# Fitting a minibinder to the tail tube protein of Diaporthe

The starting design was a 63-residue minibinder of three helices, modelled against the tail tube protein from Diaporthe. Every structure here was computed, and every verdict on binding is a prediction from those models, with nothing measured.

Target sequence, possibly one domain of the protein: MVKPSNLYAAMASTIQTFFADYDRAPDDGPSVLSNTLTPGCRRYLRPYTFTDALGFPRDFFFNNTAYEAGIASELSVTQTANWTVLFTSIDVQNLKASAFSEYRVSLCGTGEYLVEVSWFWDFTEDGKKIWNIIEVLEPITTLNYSAQAVEIAASGQTC

Starting binder: DEKEERVREYLLKILKDFFDAGIITEEDYEELKERVINNSGRKLYGLWWYLQGVAAKKAEENQ

Co-folded model of the target and the binder:
């Protein structure tokens, strides 16, 4: 049995690694984004105003390989990207955590976009892996930069 | 709109590549192709991530 103080530390370390993996993905490949995830982890994007606008079924989720493929495509047109975590809240008793973060991204040939993103995670009993993610993105900026990203990809422009 | 048509052609190429590689079935290919042809604006642009996700899931299922 993992004691609460050890479990809190494990969950906190897992979250820290989760965000650090985004920093590593451009160099090490998008598969590092699954290092803190169980093989069956489900990633849900929200809000529904965002996913509806993109034509996703509301029950759609990204499994690990689907998310890695999408990230690989986006990274091909990304000049810079940076996550800043403003605060995290860990609920050890229920094996859940949340965070509020800022994602700053510049695409090839563009200025910087700032997207506010809230995260909700469910953890395995040892706190070392995440099995469910709800990612809540500010929808207006995300829709705008996502449209520009695919336009850049379609044009063949590179950084 | 020239930008939108460039995106449409790009997405059709990606989708064709998935089908030619055997990653998706003919049924999936025709369904997704219809969505690329018939959507516009944000619903068209959103297919970039959506197609990647669908293809990856299908590739895992078809192993």
């Amino acid at each position: 049995m993992v004691k609460p103080s050890n479990l809190y530390a494990a969950m906190a370390s897992t979250i820290q690694t989760f965000f650090a993996d985004y920093d590593r993905a451009p160099d090490d490949g998008p598969s590092v984004l699954s290092n803190t995830l169980t093989p069956g982890c489900r990633r849900y994007l929200r809000p529904y105003t965002f996913t509806d606008a993109l034509g996703f079924p509301r029950d759609f989720f990204f499994n690990n390989t689907a998310y890695e493929a999408g990230i690989a495509s986006e990274l091909s047109v990304t000049q810079t990207a940076n996550w800043t975590v403003l605060f995290t809240s860990i609920d050890v008793q229920n094996l859940k955590a949340s965070a509020f973060s800022e994602y700053r991204v510049s695409l090839c040939g563009t200025g910087e976009y700032l997207v506010e993103v809230s995260w909700f995670w469910d953890f395995t009993e040892d706190g070392k892996k995440i099995w469910n993610i709800i990612e809540v993105l500010e929808p207006i900026t995300t829709l705008n930069y996502s449209a520009q990203a695919v336009e850049i990809a379609a044009s063949g422009q590179t950084c | 709109d020239e930008k939108e048509e460039r995106v449409r052609e790009y997405l059709l190429k990606i989708l064709k590549d998935f089908f030619d590689a055997g990653i998706i079935t003919e049924e999936d290919y025709e369904e997704l192709k219809e969505r690329v042809i018939n959507n516009s604006g944000r619903k068209l642009y959103g297919l970039w991530w959506y197609l990647q996700g669908v293809a990856a899931k299908k590739a895992e299922e078809n192993q």

The binder's third helix made most of the contacts. Its R42 and Y45 lay against a target helix running from L143 to S155, and its W48 reached between that helix and a second one, spanning T65 to V77. Binder residues W49, Q52, A56 and E60 followed this second target helix, while K43, Y50 and K57 met the target stretch from D52 to N63, much of it loop. The binder's first helix added R6, V7 and Y10 near target residues V150 to S155, and its second helix supplied a hydrogen bond from R35.

Each mutant was built on the baseline, the best design up to that point, and compared with it.

## Along the third helix

The first mutant combined Q to A at position 52, G to P at position 53, V to M at position 54 and A to S at position 56. Binder Q52 had hydrogen-bonded to target S73, and A56 had rested on target T65 and A66. G53 and V54 had only grazed target A66 and F60, respectively.

The predicted binding outlook was negative. P53 settled against target A66, but A52 and S56 made only glancing contact and M54 made nothing lasting. Farther along, binder K57 and E60 lost their hold on target F61 and N63. A proline in mid-helix is a plausible culprit, since it breaks backbone hydrogen bonding, though four simultaneous replacements leave that unproven.

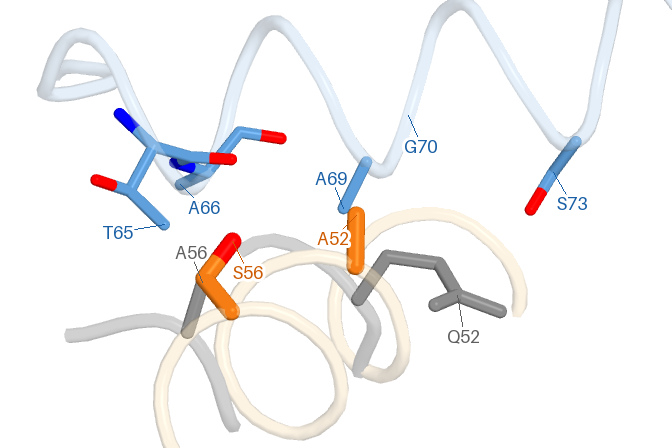
A to S at position 56 and Q to A at position 52 near target T65, A66, A69 and S73, with old side chains in gray, new ones in orange and target residues in blue. Each close-up shows one of several predicted models, with close polar atoms joined by dashes; the description keeps to bonds found in a majority of the models.

Next came K to P at position 43, where the lysine had donated a hydrogen bond to the backbone of target D52. The computed call was weaker binding than the baseline. Proline touched target A53 and L54 but could not supply that bond, and binder R42 and Y45 lost contact with target L143 and E151. The rigid ring may have shifted the start of the helix, unsettling its neighbors.

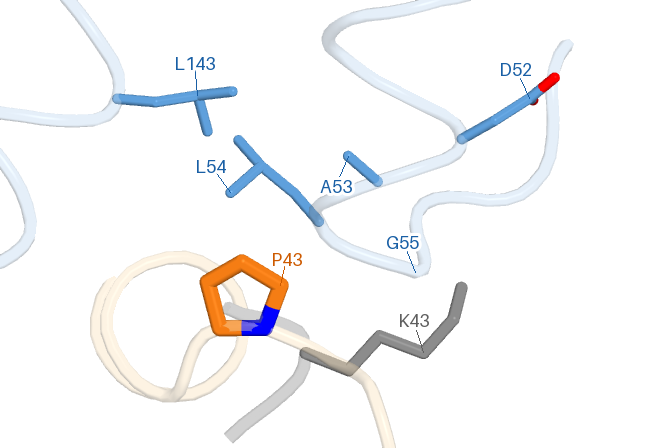
K to P at position 43, with target D52, A53, L54, G55 and L143.

## The aromatic contacts around target A153

Y to H at position 10 altered a ring that had lain on target A153 and A154. With this replacement, the target was expected to find the binder a looser partner. Histidine touched the same two alanines, although binder R6 slipped off target A154 and K43 lost its hydrogen bond. A smaller, more polar ring probably makes a poorer cover for these methyl groups.

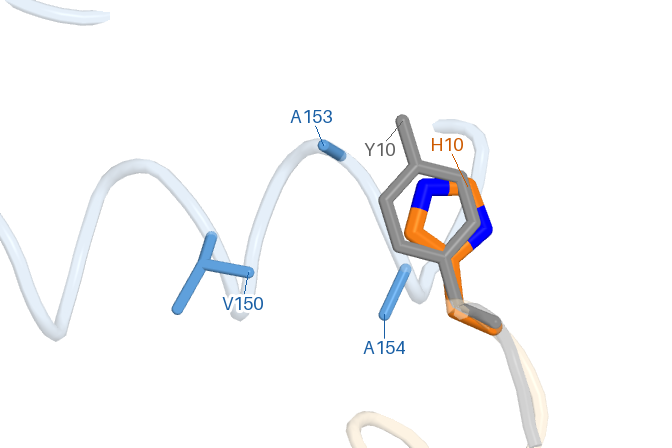
Y to H at position 10, with target V150, A153 and A154.

W to M at position 48 replaced a side chain that had spanned target S73, A149, V150 and A153. The prediction flagged a loss of affinity. Methionine kept only S73 and V150, and the hydrogen bond from binder K43 disappeared again. A thin, flexible chain apparently could not fill the space between two target helices as the broad indole ring had.

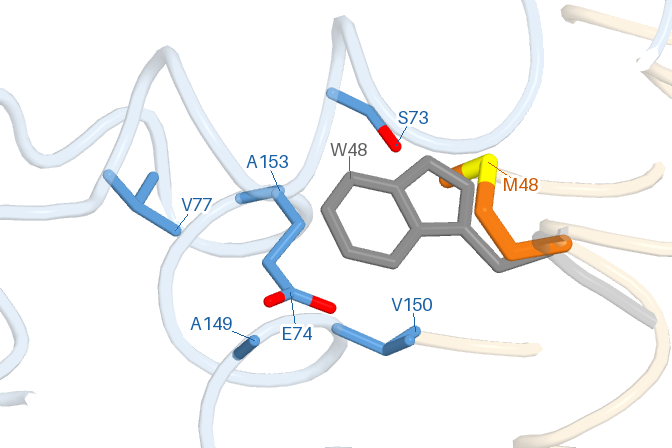
W to M at position 48, with target S73, E74, V77, A149, V150 and A153.

## On either side of the central tryptophan

Q to L at position 52 took away the glutamine that had hydrogen-bonded to target S73. With leucine in place, the binder roughly matched the baseline in predicted binding. The new side chain leaned on target A69. Either the hydrogen bond was worth little or this small nonpolar contact made up for it.

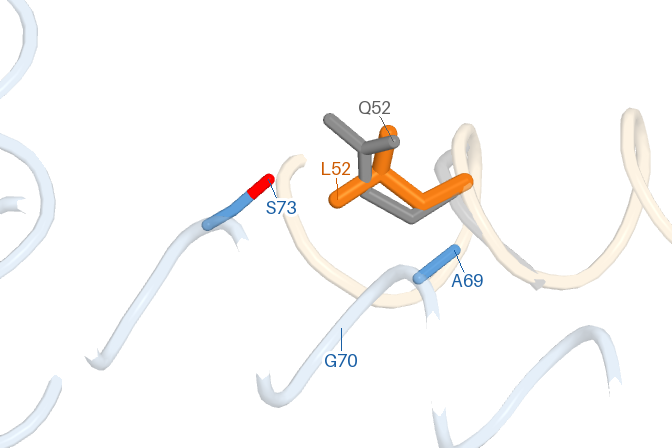
Q to L at position 52, with target A69, G70 and S73.

On the first helix, V to R at position 7 changed a residue that had nestled against target V150 and E151. In the model, this mutant seemed to bind far less strongly than the baseline. It could not be placed reliably on the target, so its contacts are unknown. The nearby glutamate might look inviting for arginine, but a long, charged chain probably did not fit where compact valine had been.

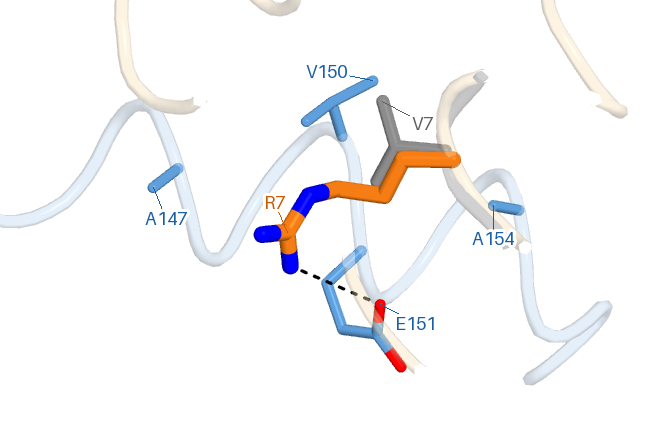
V to R at position 7, with target A147, V150, E151 and A154.

## The start of the third helix

R to F at position 42 exchanged an arginine whose only steady partner had been target L143. The predicted outlook for binding was positive. Phenylalanine kept L143 and added target A53 and A147, bridging two segments that are far apart in sequence. All three partners are nonpolar, which likely explains why a hydrophobic ring suited them better than a charged group. This mutant became the baseline.

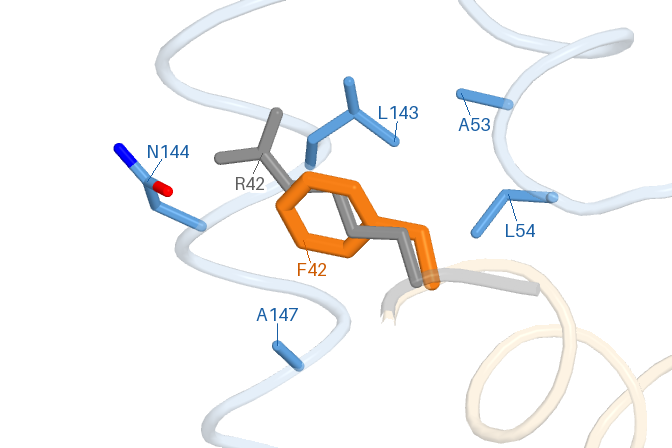
R to F at position 42, with target A53, L54, L143, N144 and A147.

Its neighbor was then changed, K to R at position 43. In the new baseline, the lysine had hydrogen-bonded to the backbone of target D52, and its own backbone had bonded to that of target A53. The modelled call was essentially unchanged binding. Arginine preserved the bond to D52 and touched target G55, suggesting that either long, basic side chain could serve here. Lysine stayed.

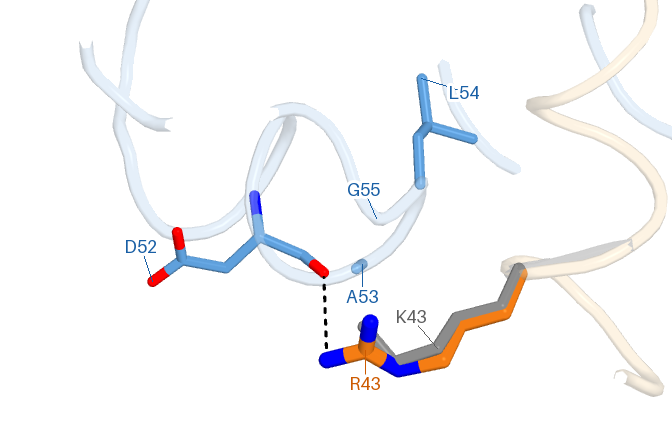
K to R at position 43, with target D52, A53, L54 and G55.

## Across the binding face

One mutant brought together R to Y at position 35, F to M at position 42, Y to W at position 45 and A to E at position 56. Binder R35 had hydrogen-bonded to the backbone of target G55, and F42 had covered target A53, L143 and A147. Y45 had lain on target A147, V150 and E151, with a hydrogen bond to the last, and A56 had sat on target T65 and A66.

So engineered, the binder was predicted to be a much looser partner, and no trustworthy arrangement of the complex emerged. Losing the ring at 42, enlarging the one at 45 and putting a charge at 56 could each have contributed.

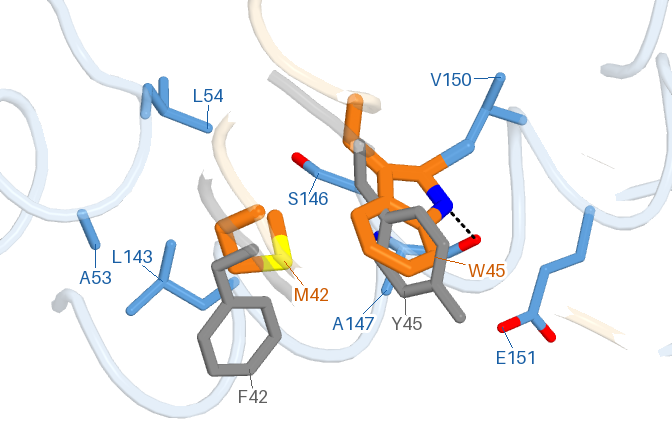
Y to W at position 45 and F to M at position 42, with target A53, L54, L143, A147, V150 and E151.

Another carried K to Y at position 3, Q to K at position 52, A to E at position 56 and E to K at position 60. Binder K3 had just brushed target E151. Q52 and E60 had hydrogen-bonded to target S73 and T65, respectively, and A56 had rested on T65 and A66.

The calculation flagged a large loss of affinity, again without a dependable binding position. Three replacements altered charges facing one target helix. Glutamate at 56 was common to this mutant and the previous one, making it a suspect, but it was never tested alone.

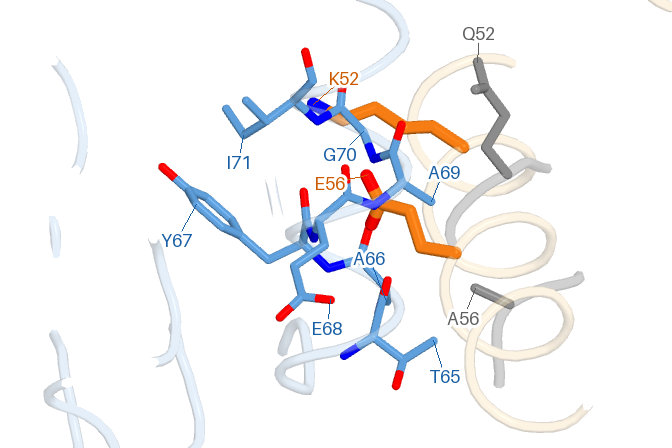
A to E at position 56 and Q to K at position 52, laid onto the earlier design's pose, with target T65, A66, A69 and G70.

Q to L at position 52 then returned, this time alongside F42, with the glutamine still bonded to target S73 beforehand. With leucine installed, the binder was once more computed to perform about as well as the baseline. L52 again lay on target A69, while binder W49 gained target Y67 and I71 and binder R6 lost target A154 and S155. The repeat strengthened the impression that the bond to S73 was dispensable. Glutamine was retained.

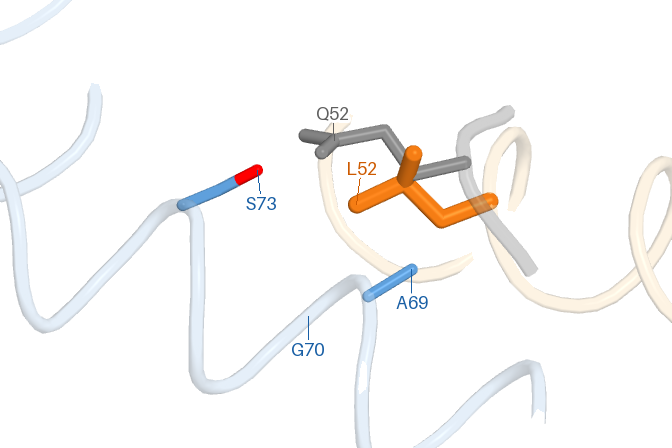
Q to L at position 52 in the F42 background, with target A69, G70 and S73.

## Around target E151 and the interface edges

The next mutant had R to T at position 6, Y to F at position 45, G to F at position 46 and E to Q at position 60. Binder R6 had touched target A154 and S155, while Y45 had lain on target A147 and V150 and bonded to E151. G46 had barely reached target L54 and F56, and E60 had bonded to target T65.

It seemed from the prediction that this mutant bound far less strongly than the baseline. F45, lacking a hydroxyl, lost E151 and lay on target S146 and V150, while T6 and Q60 kept only faint contacts. F46 did reach target L54 and F56, but binder R35 and K43 lost their bonds to the adjacent target backbone. The large ring may have pushed that segment away, although the blame cannot be divided among the four replacements.

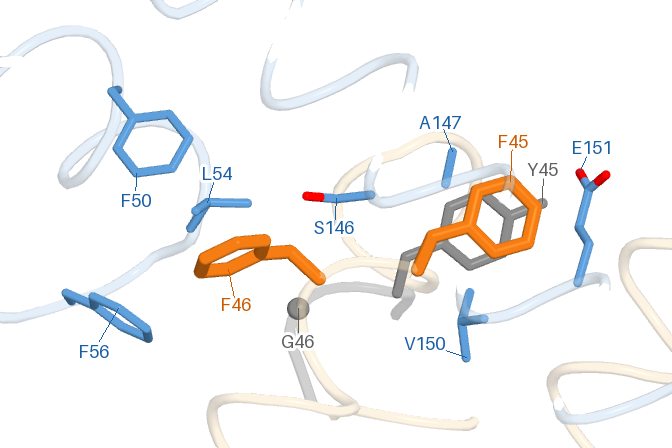
Y to F at position 45 and G to F at position 46, with target F50, L54, F56, S146, A147, V150 and E151.

Then came Y to F at position 10, Y to R at position 45, K to I at position 57 and A to K at position 59. Binder Y10 had covered target A153 and A154, and Y45 had held target A147, V150 and E151. K57 had touched target N63 and bonded to the backbone of F61, while A59 had no regular partner.

The computed binding outlook was favorable. R45 kept all three of tyrosine's partners and formed a salt bridge with target E151. F10 added target V150, I57 lay against target N63 and A66, and K59 stayed clear of the target. Hydrogen bonds from binder R35 and Q52 were lost. The charge pair and the extra nonpolar contact are both plausible sources of the gain, but neither was isolated. All four replacements entered the baseline.

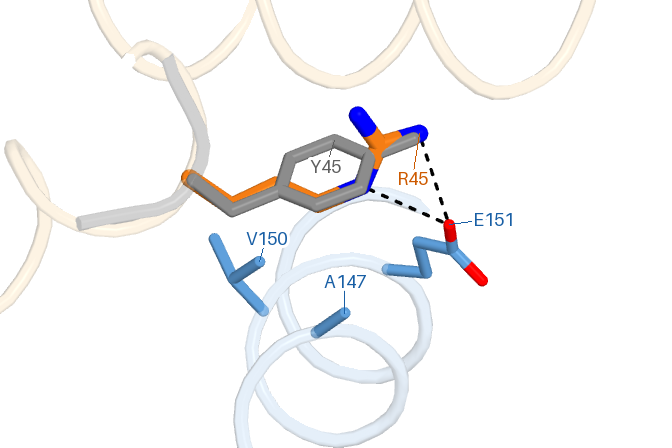
Y to R at position 45, with target A147, V150 and E151.

R to K at position 6 shortened a side chain that had lain on target A154 and S155. The predicted call was no real change from the baseline. Lysine only skimmed A154, while binder K3 picked up target E151. These peripheral contacts appeared to matter little, and arginine remained.

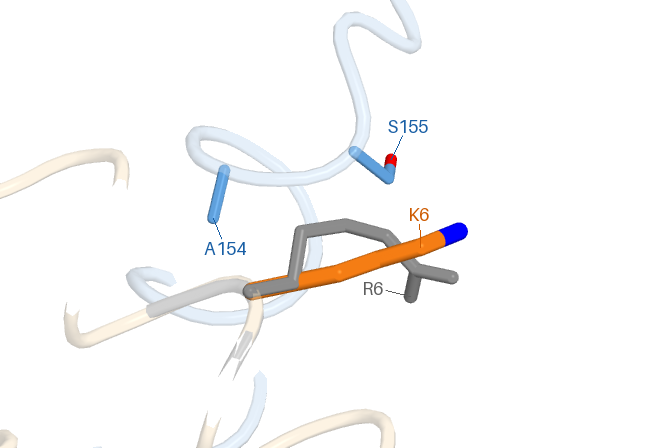
R to K at position 6, with target A154 and S155.

At the opposite edge, I to M at position 57 replaced the isoleucine resting on target N63 and A66. With this replacement, the target was expected to find the binder an equally good partner. Methionine reached the same two residues, though binder Q52 lost touch with target A69. The site seemed to accept either nonpolar shape, and isoleucine was kept.

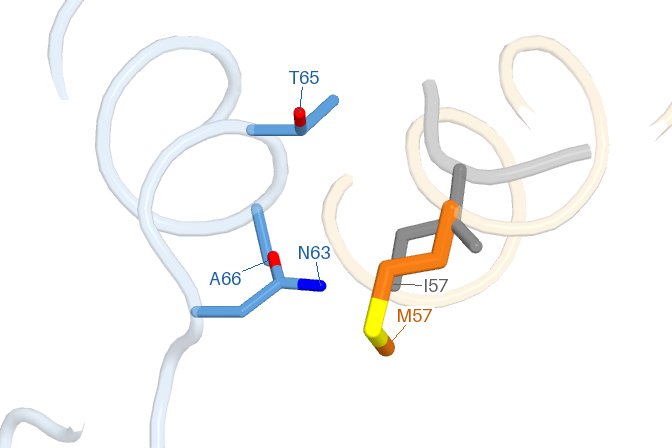
I to M at position 57, with target N63, T65 and A66.

## The patch around target L54 and L143

F to Y at position 42 added a hydroxyl to the ring that had covered target A53, L143 and A147. The model flagged it as probably neutral for affinity. Tyrosine kept those contacts and hydrogen-bonded to target N144. The new bond may only have repaid the cost of taking the hydroxyl out of water, so the ring itself seemed to be what counted. Phenylalanine stayed.

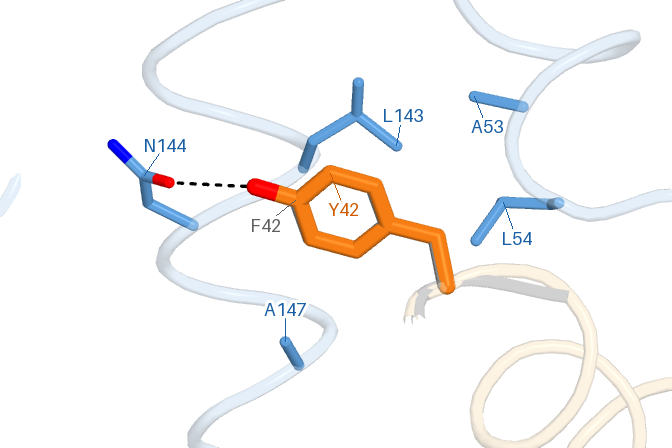
F to Y at position 42, with target A53, L54, L143, N144 and A147.

G to A at position 46 added a methyl group where glycine had scarcely touched target L54 and F56. With alanine in place, the binder was predicted to outperform the baseline. A46 made firm contact with both residues. Binder K43 traded its hydrogen bonds for contact with target A53, L54 and G55, and binder F42 let go of A53. The methyl probably filled a small hydrophobic gap, and alanine also favors a helix more than glycine does. This replacement was carried forward.

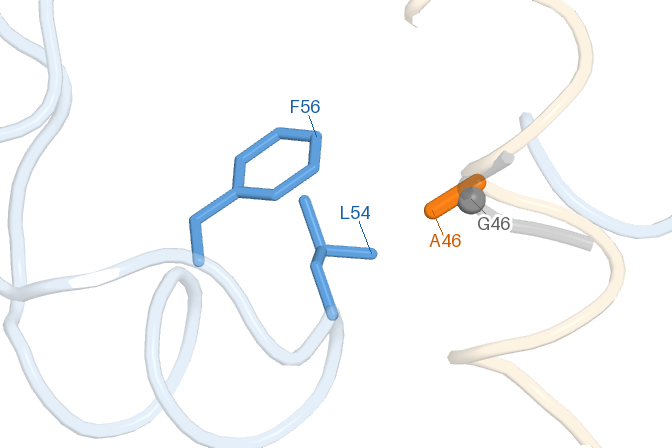
G to A at position 46, with target L54 and F56.

## The center of the interface

A further mutant combined F to K at position 10, F to I at position 42, A to L at position 46 and W to F at position 48. Binder F10 had covered target V150, A153 and A154, F42 had lain on target L143 and A147, and A46 had met target L54 and F56. W48 had reached target S73, E74, V77, A149, V150 and A153.

By the calculation, this mutant appeared to bind far more weakly than the baseline, and it found no convincing position on the target. It put a charge on a nonpolar patch, shrank two large side chains and enlarged a small one. Any of these could have spoiled the fit.

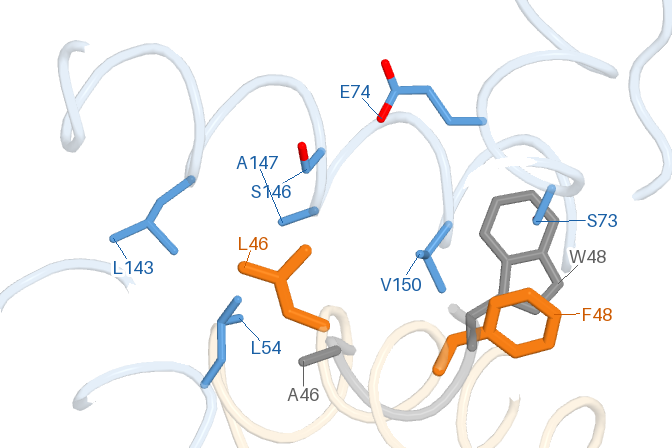
W to F at position 48 and A to L at position 46, with target L54, S73, E74, L143, A147 and V150.

G to Y at position 53 put a ring where glycine had lightly touched target A66 and A69. The predicted binding outlook was strongly negative. Tyrosine reached target F60 and A66, and binder W49 and A56 gained some contacts, but W49 lost target F62 and Y67 and binder W48 lost target E74. The ring probably acted as a wedge, disturbing both tryptophans. Glycine remained.

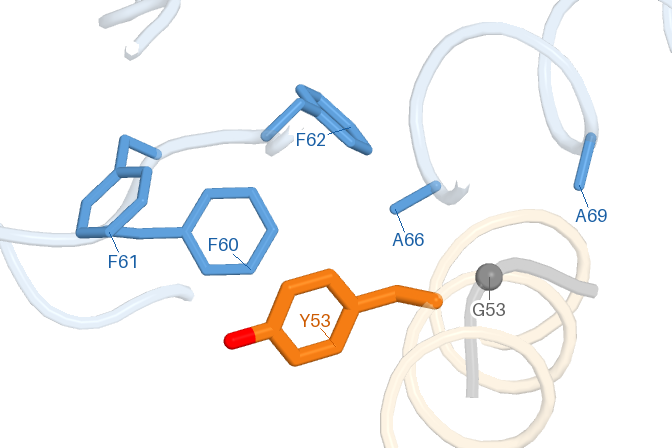
G to Y at position 53, with target F60, F61, F62, A66 and A69.

## What this target asks of a binder

The best design was the baseline reached with alanine at position 46. It differed from the start by F10, F42, R45, A46, I57 and K59. Its interface was modelled with confidence, and it was predicted to bind far better than the starting design.

Final binder: DEKEERVREFLLKILKDFFDAGIITEEDYEELKERVINNSGFKLRALWWYLQGVAAIKKEENQ

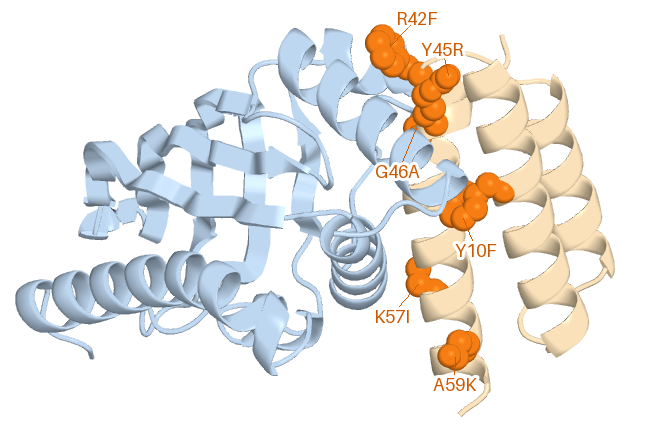
The final complex, with the target in pale blue, the binder in pale orange and the side chains that differ from the start as orange spheres.

The predictions favored a largely nonpolar face built around two binder tryptophans. W48 bridged the target helices, and methionine was a poorer substitute. W49, never itself replaced, covered target F62, Y67, G70 and I71 and hydrogen-bonded to E74. Around them, the models preferred an aromatic ring at position 42 for target L143 and A147, alanine at 46 for target L54 and F56, and compact valine at 7 for target V150. Phenylalanine at 10, arginine at 45 paired with target E151, and isoleucine at 57 also belonged to the favored design, though their benefit was seen only as a group that included K59.

There was latitude for arginine or lysine at binder positions 6 and 43, glutamine or leucine at 52, and isoleucine or methionine at 57. Individual hydrogen bonds to target S73, N144 and the D52 backbone appeared optional. The predictions argued against arginine at 7, histidine at 10, proline at 43 and a bulky ring at 53. Large residues at 46 and glutamate at 56 also deserve caution, although they appeared only in combinations. Above all, the models favored side chains sized to the space available, with rings over the open nonpolar patches and small residues where the third helix ran close to the target.